# A minibinder against a bacterial DUF1540 domain-containing protein

Target, the DUF1540 domain-containing protein: MACGCGSTNGDGKKICDLVRSKGFEAMPTKVEHTIECTCGKEFKMTQLVQDCPHCGITYAVTPCSSDKKENIASCGENY

Starting binder, 90 residues: SKMEILKRLLKGLDKIEEEFVENPGADEEGAVSAGDFFVWIEAKDGTIAIALQGKDPENVEWMEAEVNSKEDIREIFKEVKEVVEEEVLN

The two are predicted to dock like this:
Amino acid sequence: MACGCGSTNGDGKKICDLVRSKGFEAMPTKVEHTIECTCGKEFKMTQLVQDCPHCGITYAVTPCSSDKKENIASCGENY
Amino acid sequence: SKMEILKRLLKGLDKIEEEFVENPGADEEGAVSAGDFFVWIEAKDGTIAIALQGKDPENVEWMEAEVNSKEDIREIFKEVKEVVEEEVLN
């Protein structure tokens, strides 16, 4: 069970849907992050919604939570 | 026009402000956009944080304030609206 609380916590698909529904997916993150993808490779995350270039797993974060790597959530492949 | 863009942004910010005031302490978010301007406001863990993106998409302005009362919500929204007005009309 996902850790659900509010519209932005604990569910990467919900975060991605929220950010996209408002048109914010291309906004820069507050801080650039190096993401250790579950595929075993790393990539730089610079936008609020971004796919791992190696495996296609989608990652999402809200603008004001994008200062911390732990707020970035996996949404699954090609989401 | 700049005035139409400003009107839309301020109207949306007014709606978000009222939602935040009616649910103080709740984790919430709201967003409004018009023209090249995108404003996201997020309440979490006693803090309101704002991201404002304008004509330079790489230059996002970030604001935040601790919130202990409804008056604090009103104050941060007043500051956001003043910044938005300046950015739109500049």

The site includes target residues L18, V19 and K22 on a helix, a loop stretch from G23 to K30, and the segment T62 to S66. The binder faces it with four strands. Nothing here is measured: all structures and effects on binding are computed.

Each round makes replacements in the parent sequence, meaning the best design so far. Residues belong to the binder unless marked as the target's.

## The strands facing the target

Round 1 compares Q53N with the starting sequence: predicted binding is far worse. Q53, on strand 3, rests against target M27. Asparagine keeps the amide but is one methylene shorter, and no reliable complex emerges, suggesting that reach matters here.

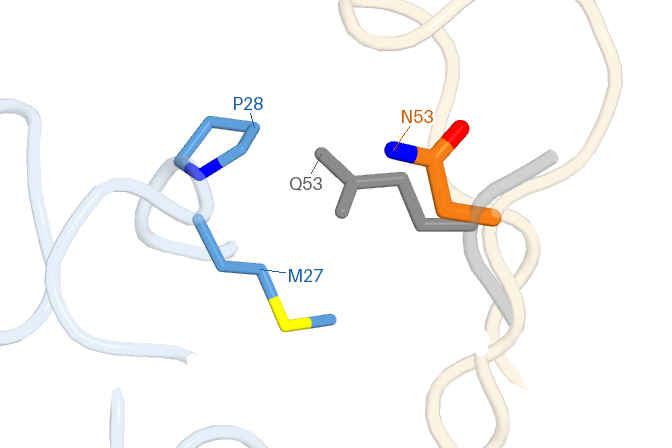
Q53N beside target M27 and P28, with the old side chain gray, the new one orange and target residues blue. In every panel, a dashed line is a polar contact in that particular model; a bond that most other predictions lack is treated as absent in the text.

In round 2, the F38Q/V39P/E42V variant is expected to bind far worse. On strand 2, F38 covers target G23 and F24, while E42 hydrogen-bonds to target T62, S65 and the C64 backbone. Valine cannot make those bonds, and proline may distort the strand. The variant cannot be placed with confidence.

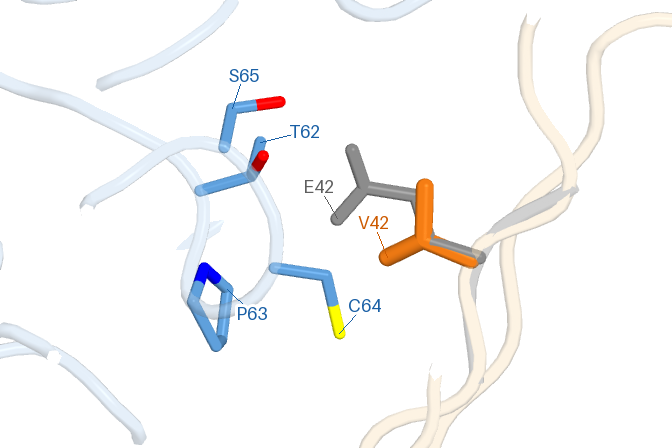
E42V laid onto the earlier pose, with target T62, P63, C64 and S65.

Variant W62N, in round 3, shows a large predicted loss in affinity. W62, on strand 4, lies against target K30 and P63. The binding mode becomes uncertain with asparagine, probably because a small amide cannot replace that broad ring surface.

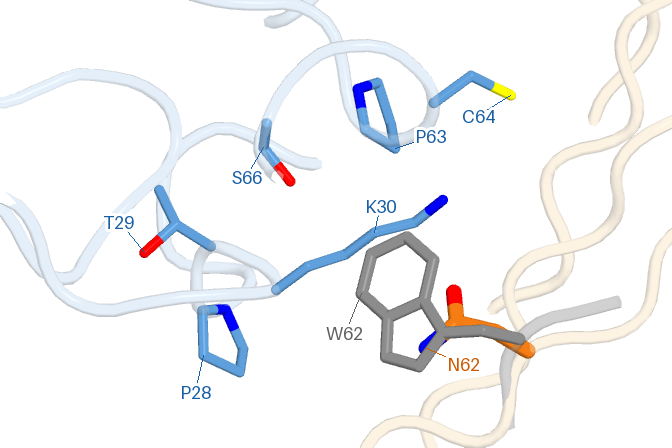
W62N with nearby target residues, including K30, P63 and C64.

## The helices and strand 1

Round 4 sets E18R/S33T/E75R against the parent sequence: modelled binding is better, and all three are carried forward. T33, on strand 1, gains a contact with target F24, plausibly through its extra methyl group. Helix positions 18 and 75 make no lasting target contact before or after. No replacement is tested alone, so the credit stays unassigned.

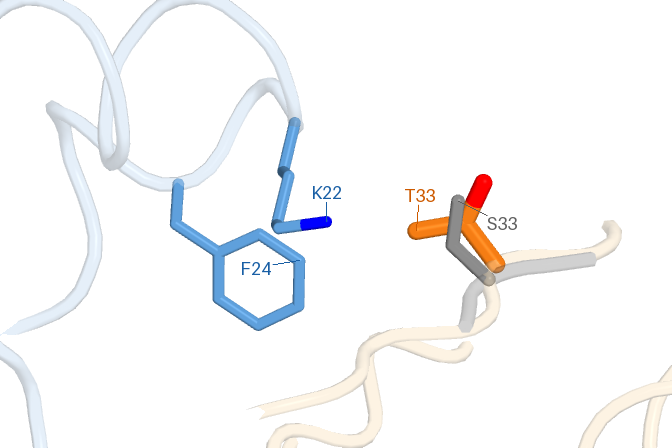
S33T beside target K22 and F24.

## Strands 2 to 4 and their surroundings

The K44R variant of round 5 is predicted to bind worse. K44, on strand 2, grazes target S65, whereas arginine grazes target C3. Both are positively charged, and such faint contacts do not explain the loss.

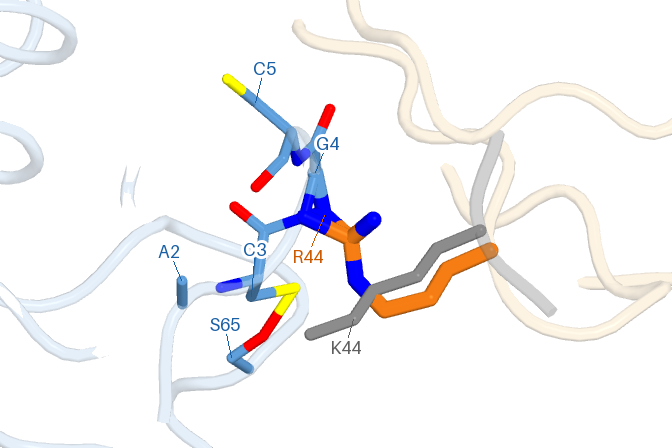
K44R with target A2 to C5 and S65.

Round 6, E42K/D45H/V60R, brings a large computed drop in affinity. Lysine reverses the charge of the hydrogen-bonding E42, and arginine puts a long, charged group where loop residue V60 meets target M27 and P28. D45 has no stable contact to lose. Either of the interface changes could explain why no convincing complex forms.

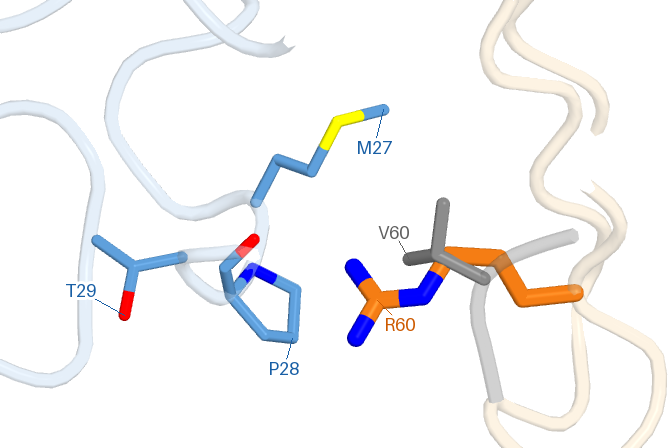
V60R laid onto the earlier pose, with target M27, P28 and T29.

Round 7 compares I50L/P57L/W62L with the parent sequence: the prediction is far worse, with no dependable placement. I50 and P57 only skim target C64 and P28, respectively. Losing the W62 ring from target K30 and P63 is a likely cause, as in round 3, though leucine is also nonpolar and the other replacements may contribute.

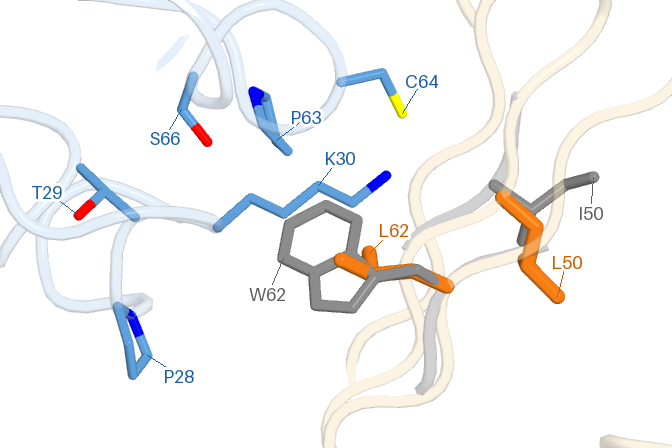
W62L and I50L laid onto the earlier pose, near target K30, P63 and C64.

In round 8, the E29D/E42R/D45Q variant is expected to bind much more weakly. Aspartate shortens the strand 1 side chain that leans on target L18. Arginine cannot accept hydrogen bonds as E42 can, which may be why the binder finds no clear position.

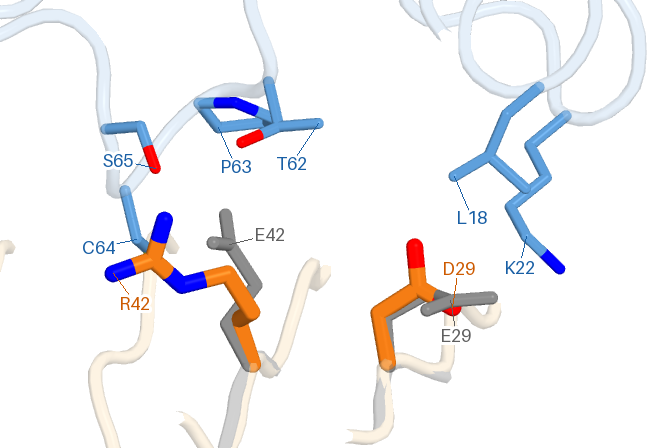
E42R and E29D laid onto the earlier pose, with target L18, K22 and T62 to S65.

Variant E42L/I50A/V60I, in round 9, shows a steep predicted loss in affinity. Its docking is unresolved. Leucine removes the polar group facing target T62, C64 and S65, alanine trims strand 3, and isoleucine adds bulk beside target M27 and P28. The missing carboxylate is again a suspect.

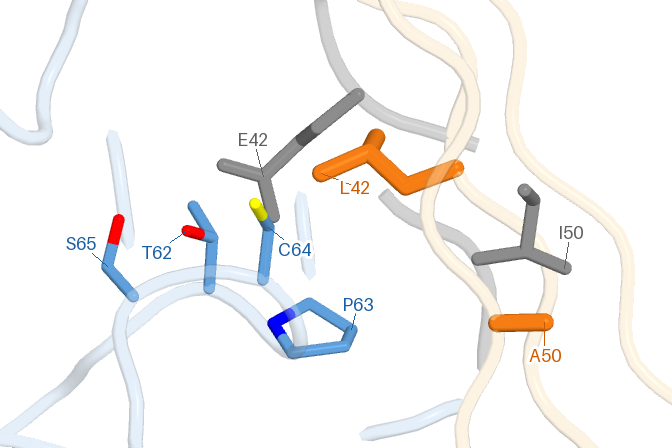
E42L and I50A with target T62, P63, C64 and S65.

## Around target G23, F24 and M27

Round 10 sets F38R/A51E/E58I against the parent sequence: computed binding is far worse, and no trustworthy complex appears. Arginine replaces the ring on target G23 and F24, while E58 only brushes target P28 to begin with. A51, on strand 3, sits against target M27, where a larger, charged glutamate may fit poorly.

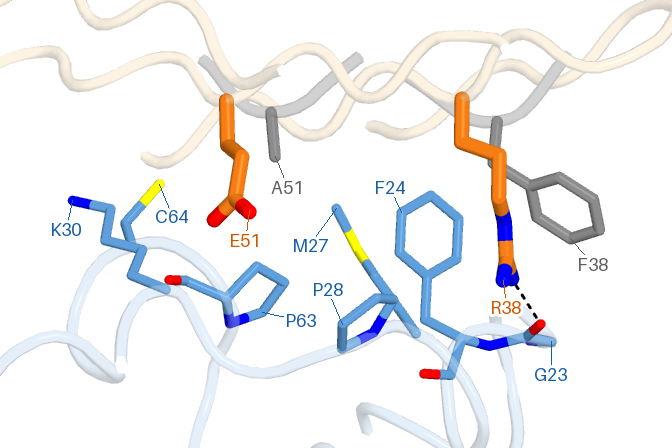
A51E and F38R with target residues including G23, F24 and M27.

The I5S/K15E/F38K variant of round 11 is predicted to bind better and becomes the parent sequence. K38 keeps contact with target F24 and adds a hydrogen bond to the target G23 backbone, although T33 loses its contact with target F24. Lysine may suit this spot by offering both a nonpolar stem and a donor for a backbone carbonyl. Positions 5 and 15, on helix 1, have no persistent target contact, but their contribution cannot be excluded.

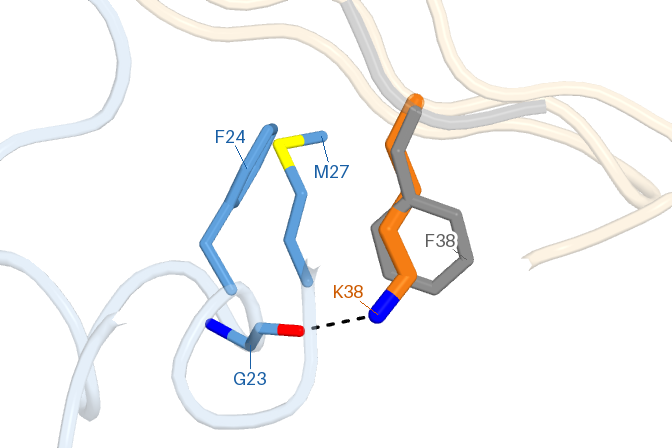
F38K beside target G23, F24 and M27.

## Around target P63 and C64

Round 12, A49G, gives a predicted gain in affinity and is carried forward. A49, on strand 3, presses against target C64, which glycine hardly reaches. Removing the methyl group may let the surfaces settle closer, consistent with W62 now also contacting target C64.

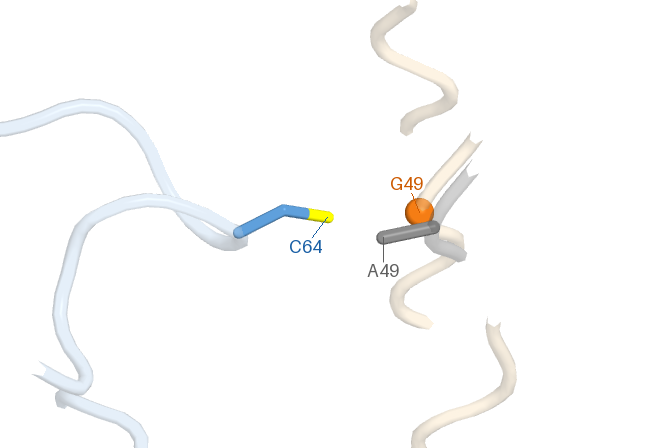
A49G beside target C64.

Round 13 compares K44S/G49I/W62Y with the parent sequence: modelled binding is worse. S44 gives up faint contacts with target S65 and N71, and I49 lies against target C64. Y62 keeps target K30 and hydrogen-bonds to the target P63 backbone. Elsewhere, E42 loses its bonds to target C64 and S65, and A51 leaves target M27, suggesting that isoleucine may wedge the surfaces apart.

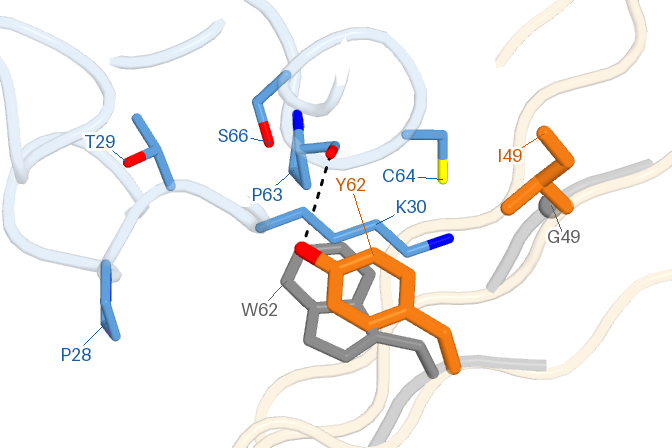
W62Y and G49I with target residues including K30, P63 and C64.

In round 14, the E15K/K38F/G49A variant is expected to bind far worse. All three replacements restore starting residues, with position 15 still making no stable contact. F38 and T33 meet target F24 and A49 meets target C64, but the hydrogen bond to target G23 and the W62 contact with target C64 disappear. Those interactions seem to be worth more than the restored packing.

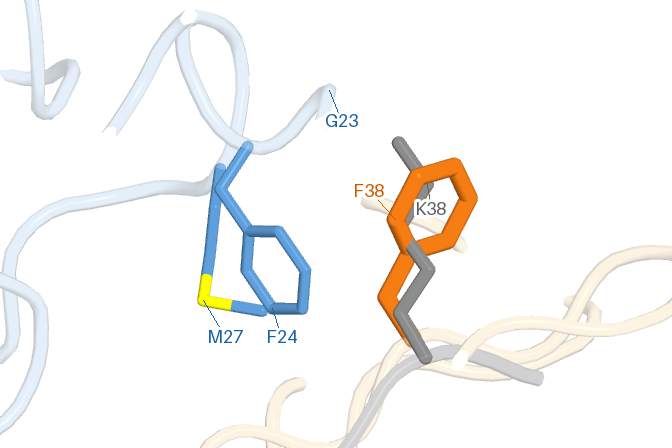
K38F beside target G23, F24 and M27.

Variant V39L/E42I/V60M, in round 15, shows a large computed loss in affinity. V39 has little contact with target F24, and methionine lengthens the side chain facing target M27 and P28. Isoleucine cannot supply the E42 hydrogen bonds, a plausible reason why the complex is poorly defined.

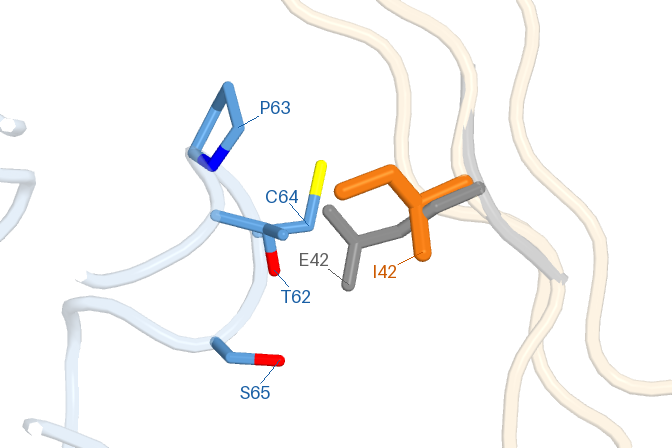
E42I laid onto the earlier pose, with target T62, P63, C64 and S65.

## Across strands 1 to 3

Round 16 sets E29G/Q53L/E58P against the parent sequence: predicted binding is far worse. G29 loses target L18 and L53 loses target M27, while P58 grazes target P28 as glutamate does. W62 gains target M27, but V60 loses target P28. The new contact apparently cannot offset the losses.

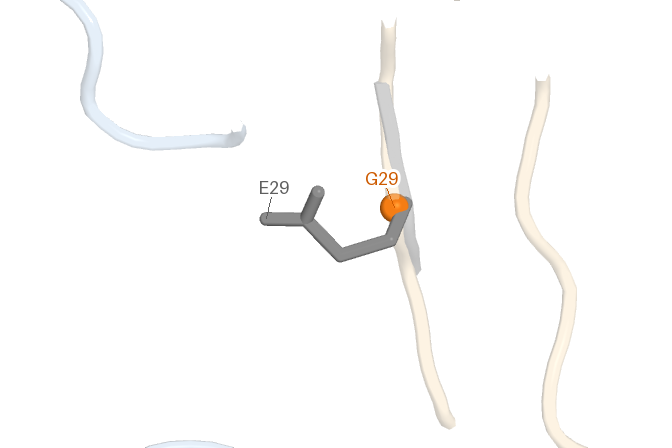
E29G, with the old binder laid onto the new pose and no target residue close enough to draw.

The E28Q variant of round 17 is expected to bind about equally, so the parent sequence stays. Neither side chain at this strand 1 position holds a target contact, which fits the indifference to charge.

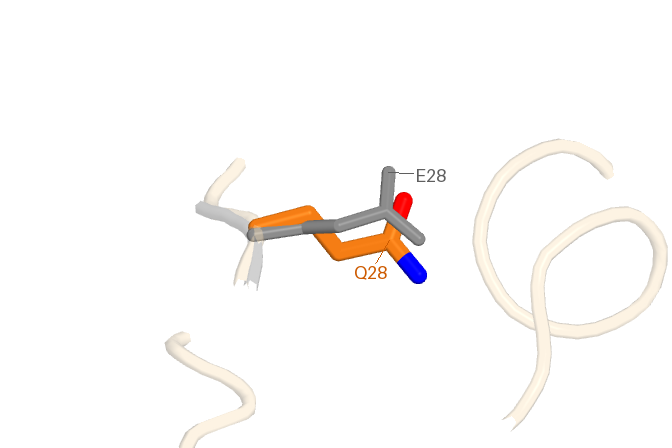
E28Q, with no target residue close enough to draw.

Round 18, V39W/E42K/Q53G, gives a large predicted loss in affinity. The binder docks differently, with K42 against target G23, F24 and M27 in place of the glutamate's bonds to target T62, C64 and S65. Neither W39 nor G53 holds a contact. The new packing appears to be a poor substitute.

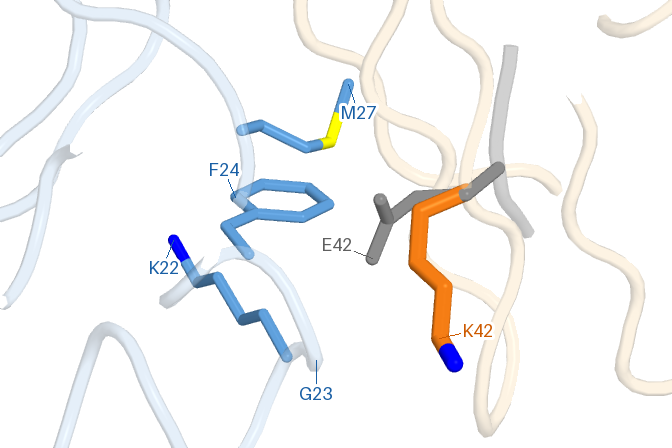
E42K, with the old binder laid onto the new pose, near target K22, G23, F24 and M27.

## The whole interface

The best design comes from round 12 and carries I5S/K15E/E18R/S33T/F38K/A49G/E75R. It is predicted to bind far better than the start, with a confidently modelled interface.

Final sequence: SKMESLKRLLKGLDEIEREFVENPGADEEGAVTAGDFKVWIEAKDGTIGIALQGKDPENVEWMEAEVNSKEDIRRIFKEVKEVVEEEVLN

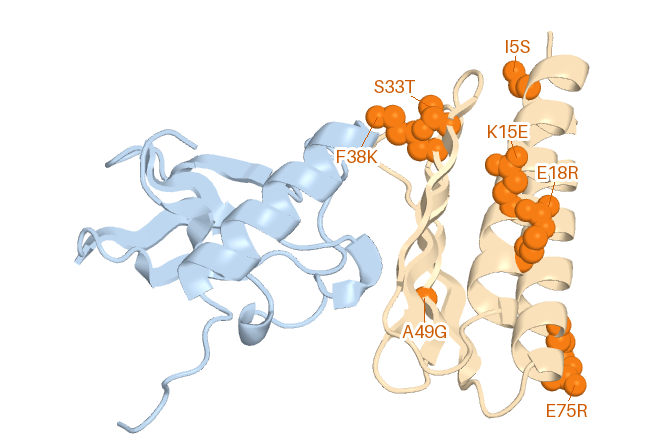
The final complex, with the target pale blue, the binder pale orange and side chains that differ from the start as orange spheres.

The predictions favor a binder with two large aromatic side chains. W40, never replaced here, spans target L18, V19, K22, F24, T62 and P63, while W62 covers target K30, P63 and C64. They also favor glutamate at 42, hydrogen-bonded to target T62, S65 and the C64 backbone. Every variant with a nonpolar or positive residue there fares far worse, although each carries other replacements.

Around these, the favored design has glycine at 49, leaving room for target C64, and lysine at 38, reaching the target G23 backbone. A51, Q53 and V60 surround target M27, E29 meets target L18, and A31 meets target K22 and F24. The predictions argue against shrinking W62, shortening Q53, removing the E42 carboxylate, adding bulk at 49 or putting arginine at 44.